The starting design is an antibody Fv directed at ArsD, the arsenical resistance operon transcriptional repressor from Arthrobacter. All structures and binding outcomes here are computed, and none has been measured.

Target: MPAIRIYEDHADTGAGGPDTDQTLMDLADNVRHLQSLGADIVRYDLASEPAAFTQGEIVRMFMQHIGSKGLPLTTVDGITVGTGTYPNRQQLLTFAGLDKATQE

Starting design: VH: QVQLQESGPGLVQPSQSLSITCTVSGFSSGDYVDHWVRQSPGKGLEWLGVIALDGVSGYNAAFISRLSISKDNSKSQVFFKMNSLQTNDTAIYFCVRVEFEENLSVYWGQGTLVTVSA VL: DVLMTQTPLSLPVSLGDQASISCRSSQTLLDEFGEDVLEWYLQKPGQSPKLLIYKVSKRASGVPDRFSGSGSGTDFTLKISRVEAADLGVYYCFQILEGEATFGGGTKLEIK

Numbering runs sequentially along each chain. The heavy chain surrounds the target's helical residues M61, H65 and I66, while its CDR-H1 and CDR-H2 loops reach the strand from T80 to T83. The light chain meets target F53, T54 and Q64 and forms salt bridges to E57 and R60. Each design is compared with the incumbent, the best design so far.

## Design 1: heavy F100Y

Heavy F100Y is predicted to be tolerated, with no clear gain. In CDR-H3, phenylalanine lies against target M61 and H65, whereas tyrosine lies against I58 and M61. The ring apparently trades one contact for another, and the starting design remains the incumbent.

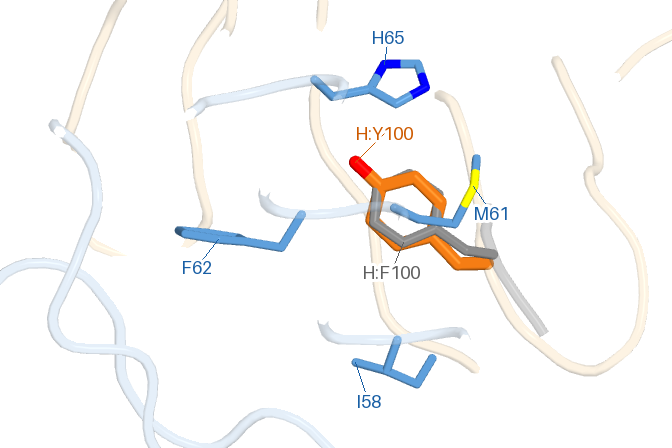
Heavy F100Y is shown with target I58, M61, F62 and H65, with the old side chain gray, the new one orange and target residues blue. Dashes in these pictures mark polar contacts in a single prediction; the text follows the consensus of the predictions, so the two can differ.

## Design 2: light E32R

With light E32R, predicted affinity rises. The CDR-L1 glutamate only grazes target L46, but arginine rests against it, and heavy L104 gains contact with target M61. The longer side chain may offer more nonpolar surface to the leucine. This design becomes the incumbent.

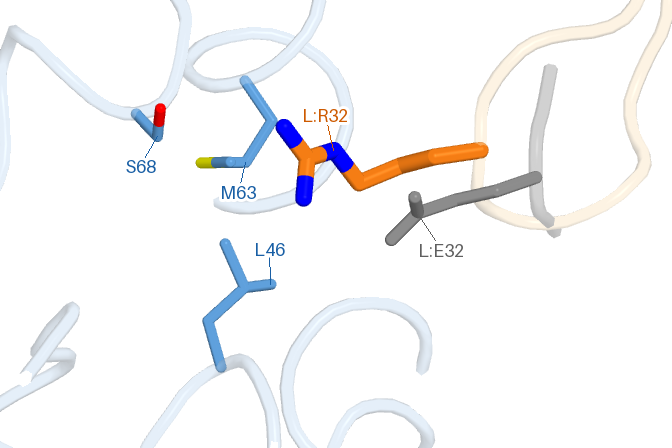
Light E32R is shown with target L46, M63 and S68.

## Design 3: light E98R

Light E98R is predicted to be severely damaging. This CDR-L3 glutamate contacts target G67 and hydrogen bonds to the S68 backbone, while its own backbone bonds to Q64 and K69. Arginine retains only the Q64 bond. A carboxylate can accept hydrogen bonds at the end of this helix, a role arginine probably cannot fill. The swap is dropped.

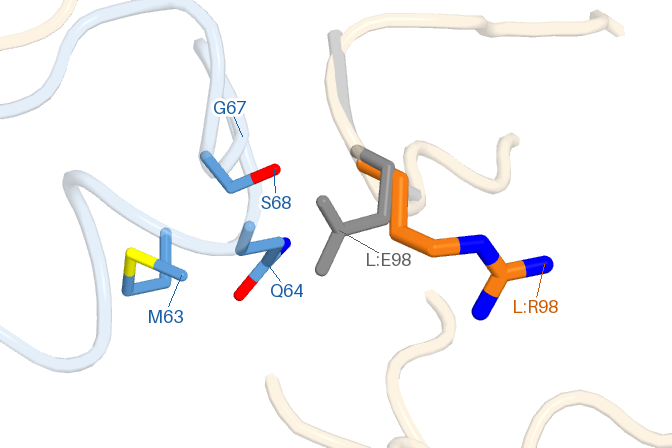
Light E98R is shown with target M63, Q64, G67 and S68.

## Design 4: heavy L53A

Heavy L53A is expected to hurt. The CDR-H2 leucine only brushes target T80 and T83, and alanine makes no lasting contact. Backbone hydrogen bonds from heavy D54 to target T83 and from light E98 to target K69 also disappear. Leucine may help position its loop, and it stays.

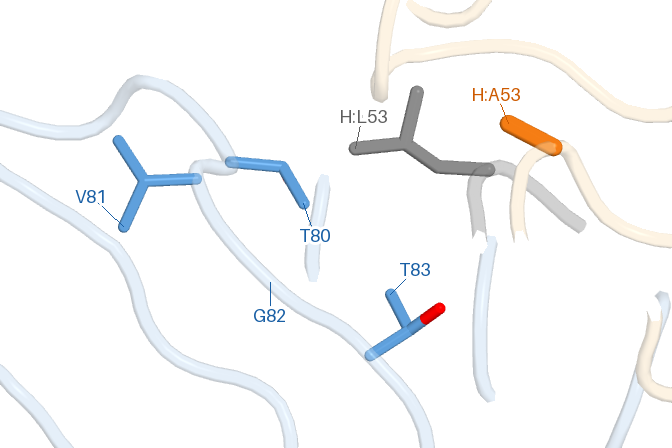
Heavy L53A is shown with target T80, V81, G82 and T83.

## Design 5: heavy F100Y

Alongside light R32, heavy F100Y leaves predicted affinity about level. The ring again gives up target H65 for I58 while keeping M61. Heavy D31 gains contact with target I79, and heavy L53 with V81, but the incumbent is not displaced.

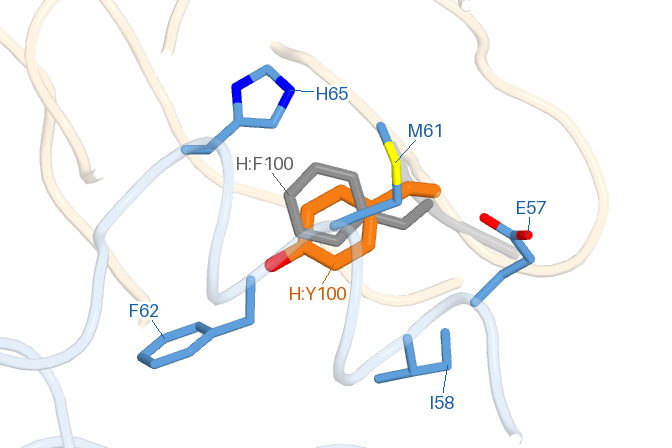
Heavy F100Y is shown with target E57, I58, M61, F62 and H65.

## Design 6: heavy L53M

Heavy L53M makes the design less likely to bind, by the model. Like alanine, methionine loses leucine's light touch on target T80 and T83, along with the heavy D54 backbone bond to T83. Since both a small and a long nonpolar replacement fall short, leucine's branched shape may be what matters. It is retained.

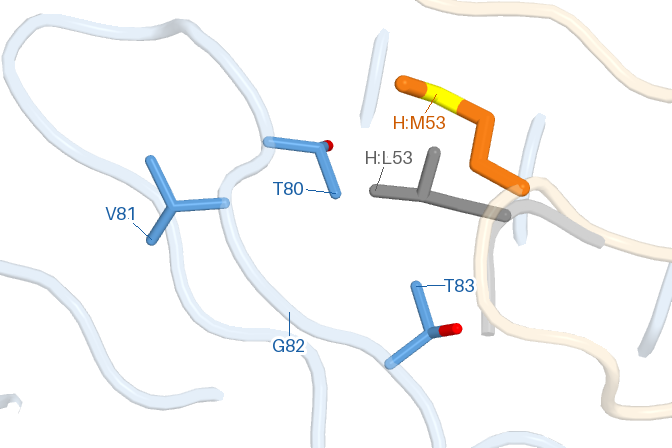
Heavy L53M is shown with target T80, V81, G82 and T83.

## Design 7: light I96T

Light I96T is predicted to destabilize the complex. Threonine keeps this CDR-L3 position against target Q64 and H65 and adds a hydrogen bond to Q64. However, nearby light E98 loses its contacts with target G67, S68 and K69. The bulkier isoleucine may hold the loop in place, and it is kept.

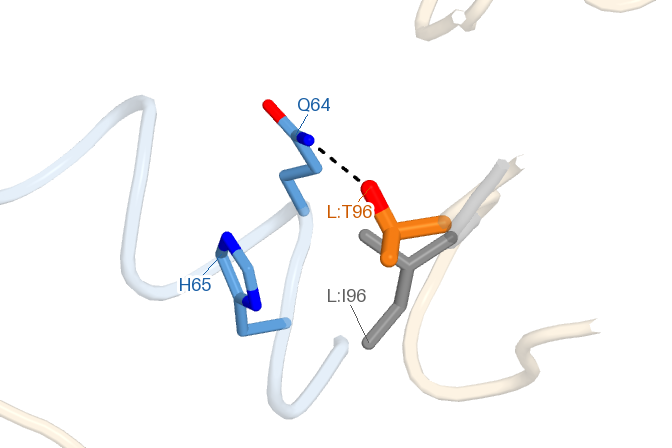
Light I96T is shown with target Q64 and H65.

## Design 8: heavy I51V

Heavy I51V is expected neither to help nor to hurt. Both residues sit in CDR-H2 at the fringe of target I66, so removing one carbon changes little at the interface. The incumbent stands.

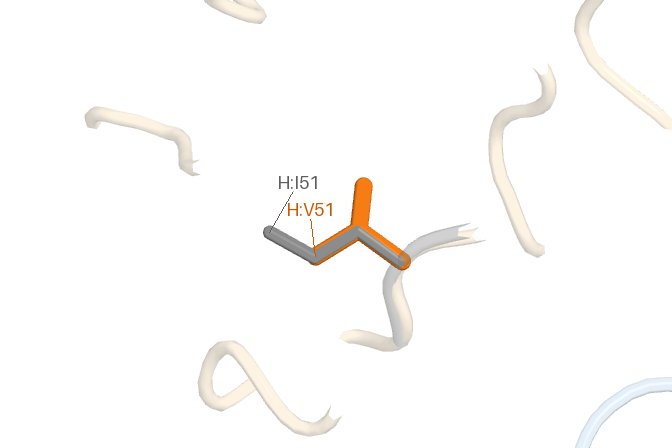
Heavy I51V is shown with no target residue close enough to be drawn.

## Design 9: heavy V98E

Predicted affinity falls sharply with heavy V98E. The CDR-H3 valine rests on target H65. Glutamate keeps that contact and adds a hydrogen bond, while light I96 and G99 gain backbone bonds to target Q64 and H65, respectively. Yet heavy H35 loses its bond to H65, and heavy V33 and V50 lose target I66. Burying a charge here probably disrupts the center of the interface, and valine stays.

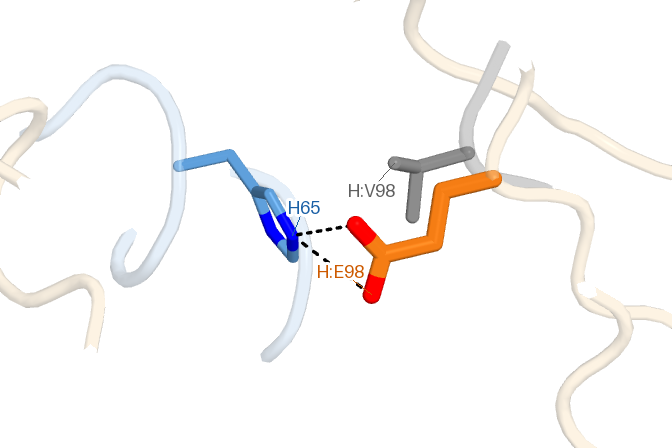
Heavy V98E is shown with target H65.

## Design 10: heavy S57Y

Heavy S57Y is predicted to be neutral. Serine and tyrosine alike only skim target K69, although heavy L53 gains contact with target V81. This CDR-H2 position seems to have room for a ring but little use for one, and the swap is not kept.

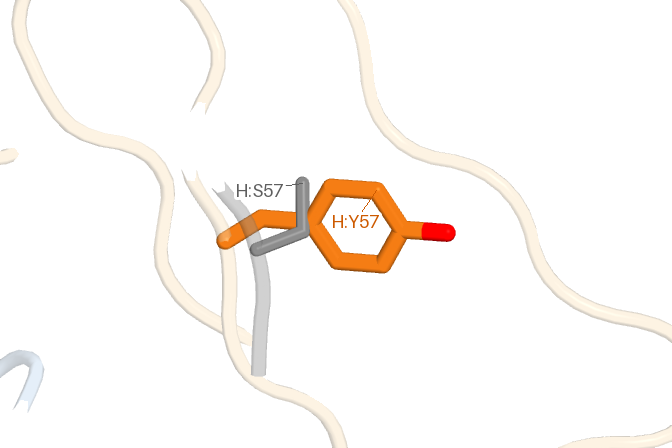
Heavy S57Y is shown with no target residue close enough to be drawn.

## Design 11: heavy I51Y

By the model, heavy I51Y is less likely to bind. The marginal contact with target I66 vanishes, while heavy D31 gains one with target I79. These changes hardly explain the outcome. As valine is tolerated, the large ring may fit poorly within the antibody itself. Isoleucine remains.

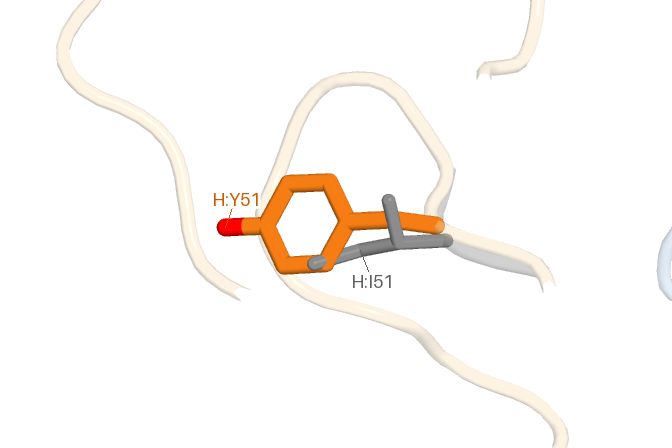
Heavy I51Y is shown with no target residue close enough to be drawn.

## Design 12: light D31W

Light D31W is expected to hurt. The CDR-L1 aspartate forms a salt bridge with target R60, whereas tryptophan spreads across R60, M63 and Q64. Despite gains at heavy D31 and light I96, light R32, E35 and E98 lose their close fit against target L46, R60 and G67, respectively. The lost charge, the crowding or both may be responsible, and the swap is rejected.

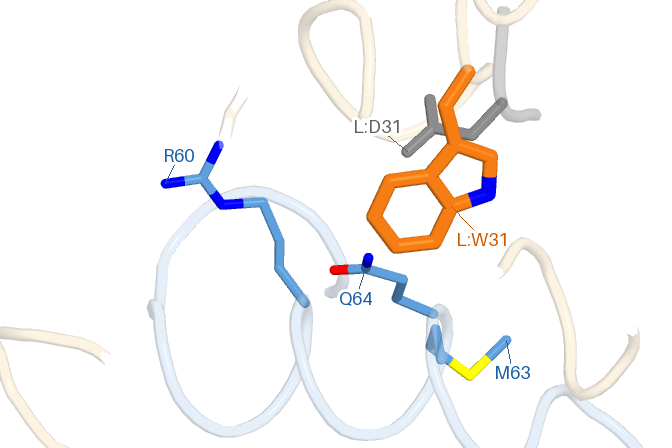
Light D31W is shown with target R60, M63 and Q64.

## Design 13: light E39R

Light E39R lowers predicted affinity. The CDR-L1 glutamate lies just within reach of target Q64 and H65. Arginine hydrogen bonds to H65, but heavy H35 loses its own bond to that residue. The new partner appears to displace a better one, so the incumbent holds.

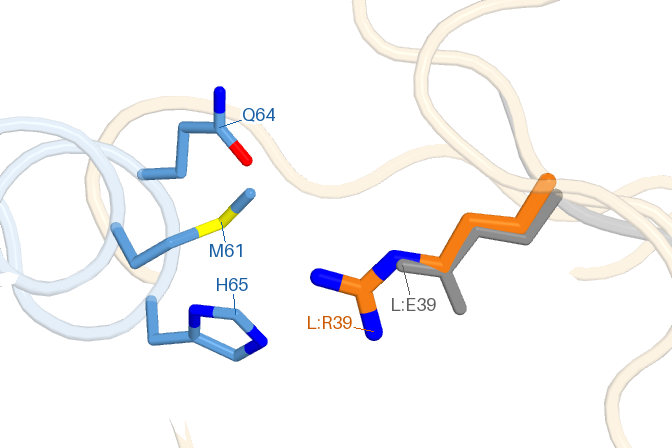
Light E39R is shown with target M61, Q64 and H65.

## Design 14: heavy D54T

Heavy D54T is predicted to be damaging. Threonine preserves the CDR-H2 aspartate's contact and hydrogen bonds with target T83 and adds a further bond to it. The contacts do not account for the decline. Aspartate, which may better suit the loop's shape, is kept.

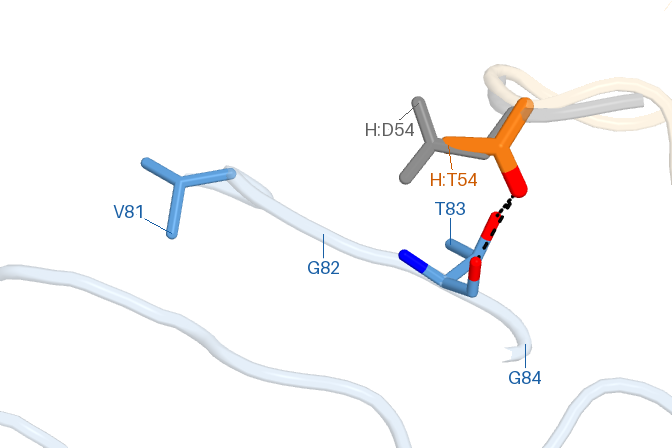
Heavy D54T is shown with target V81, G82, T83 and G84.

## Design 15: heavy D31N

Heavy D31N is predicted to stabilize the complex. In CDR-H1, asparagine keeps aspartate's contact with target I58 and its hydrogen bonds to T80, fits less closely against T80, and adds a bond to the G78 backbone. Heavy S29 now meets target I79, and heavy L53 settles onto T80 and V81. An amide both donates and accepts hydrogen bonds, which probably suits the strand edge. This design, which also carries light E32R, becomes the incumbent.

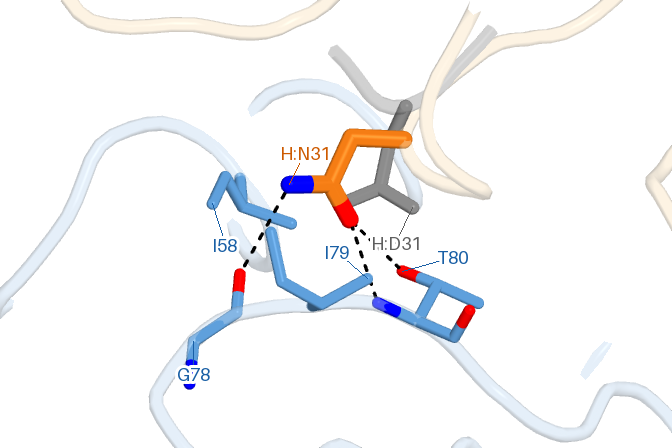
Heavy D31N is shown with target I58, G78, I79 and T80.

## Design 16: heavy F100Y

With heavy N31 in place, heavy F100Y leaves predicted affinity essentially unchanged. Phenylalanine now touches target I58, M61, F62 and H65, and tyrosine keeps only I58 and M61. The narrower footprint has no evident cost, but phenylalanine stays.

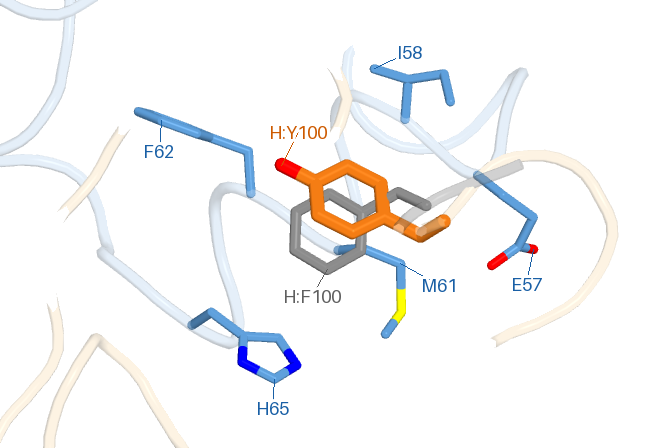
Heavy F100Y is shown with target E57, I58, M61, F62 and H65.

## Design 17: light E35Y

Light E35Y is predicted to be tolerated, without benefit. This CDR-L1 position gives up its salt bridge to target R60, but the ring still lies against R60 and also reaches T54. The added surface may offset the lost charge pair. The incumbent is unchanged.

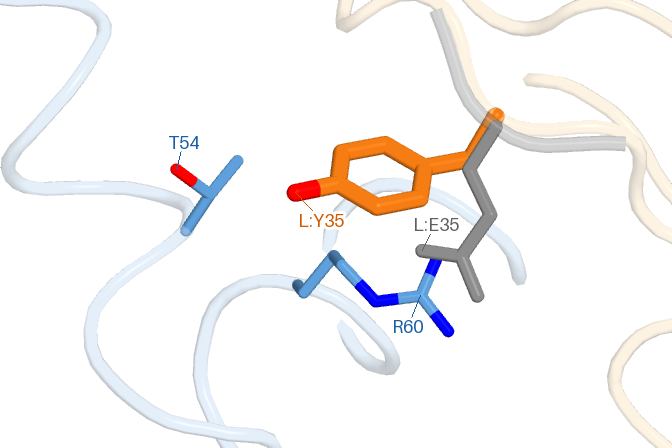
Light E35Y is shown with target T54 and R60.

## The final design

The best design overall is design 15, combining light E32R + heavy D31N. It is far more likely to bind than the start, by the model, and its interface is predicted with confidence.

Final design: VH: QVQLQESGPGLVQPSQSLSITCTVSGFSSGNYVDHWVRQSPGKGLEWLGVIALDGVSGYNAAFISRLSISKDNSKSQVFFKMNSLQTNDTAIYFCVRVEFEENLSVYWGQGTLVTVSA VL: DVLMTQTPLSLPVSLGDQASISCRSSQTLLDRFGEDVLEWYLQKPGQSPKLLIYKVSKRASGVPDRFSGSGSGTDFTLKISRVEAADLGVYYCFQILEGEATFGGGTKLEIK

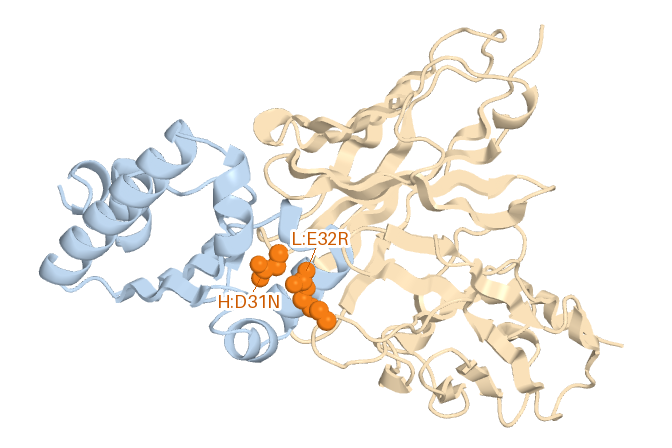
The final complex is shown with the target pale blue, the binder pale orange and the side chains that differ from the start as orange spheres.

## What the target wants

Around target M61, H65 and I66, the predictions favor a largely nonpolar surface: heavy V33, V50 and V98, light I96, and either phenylalanine or tyrosine at heavy 100. Heavy H35 supplies the hydrogen bond to H65. Along the target strand, they favor a neutral amide at heavy 31, leucine at heavy 53 and aspartate at heavy 54.

In the light chain, the predictions favor arginine at 32 against target L46, and glutamate at 98 beside target G67 and S68. Light 35 accepts glutamate or tyrosine next to target R60. Light F33 covers target F53 and T54, and light K55 pairs with target E57, though neither binder residue is tested by a swap.

The predictions argue most strongly against glutamate at heavy 98 and arginine at light 98. They also disfavor bulky rings at heavy 51 and light 31, and arginine at light 39. An added hydrogen bond is not enough to raise predicted affinity, particularly when it comes at the expense of neighboring contacts.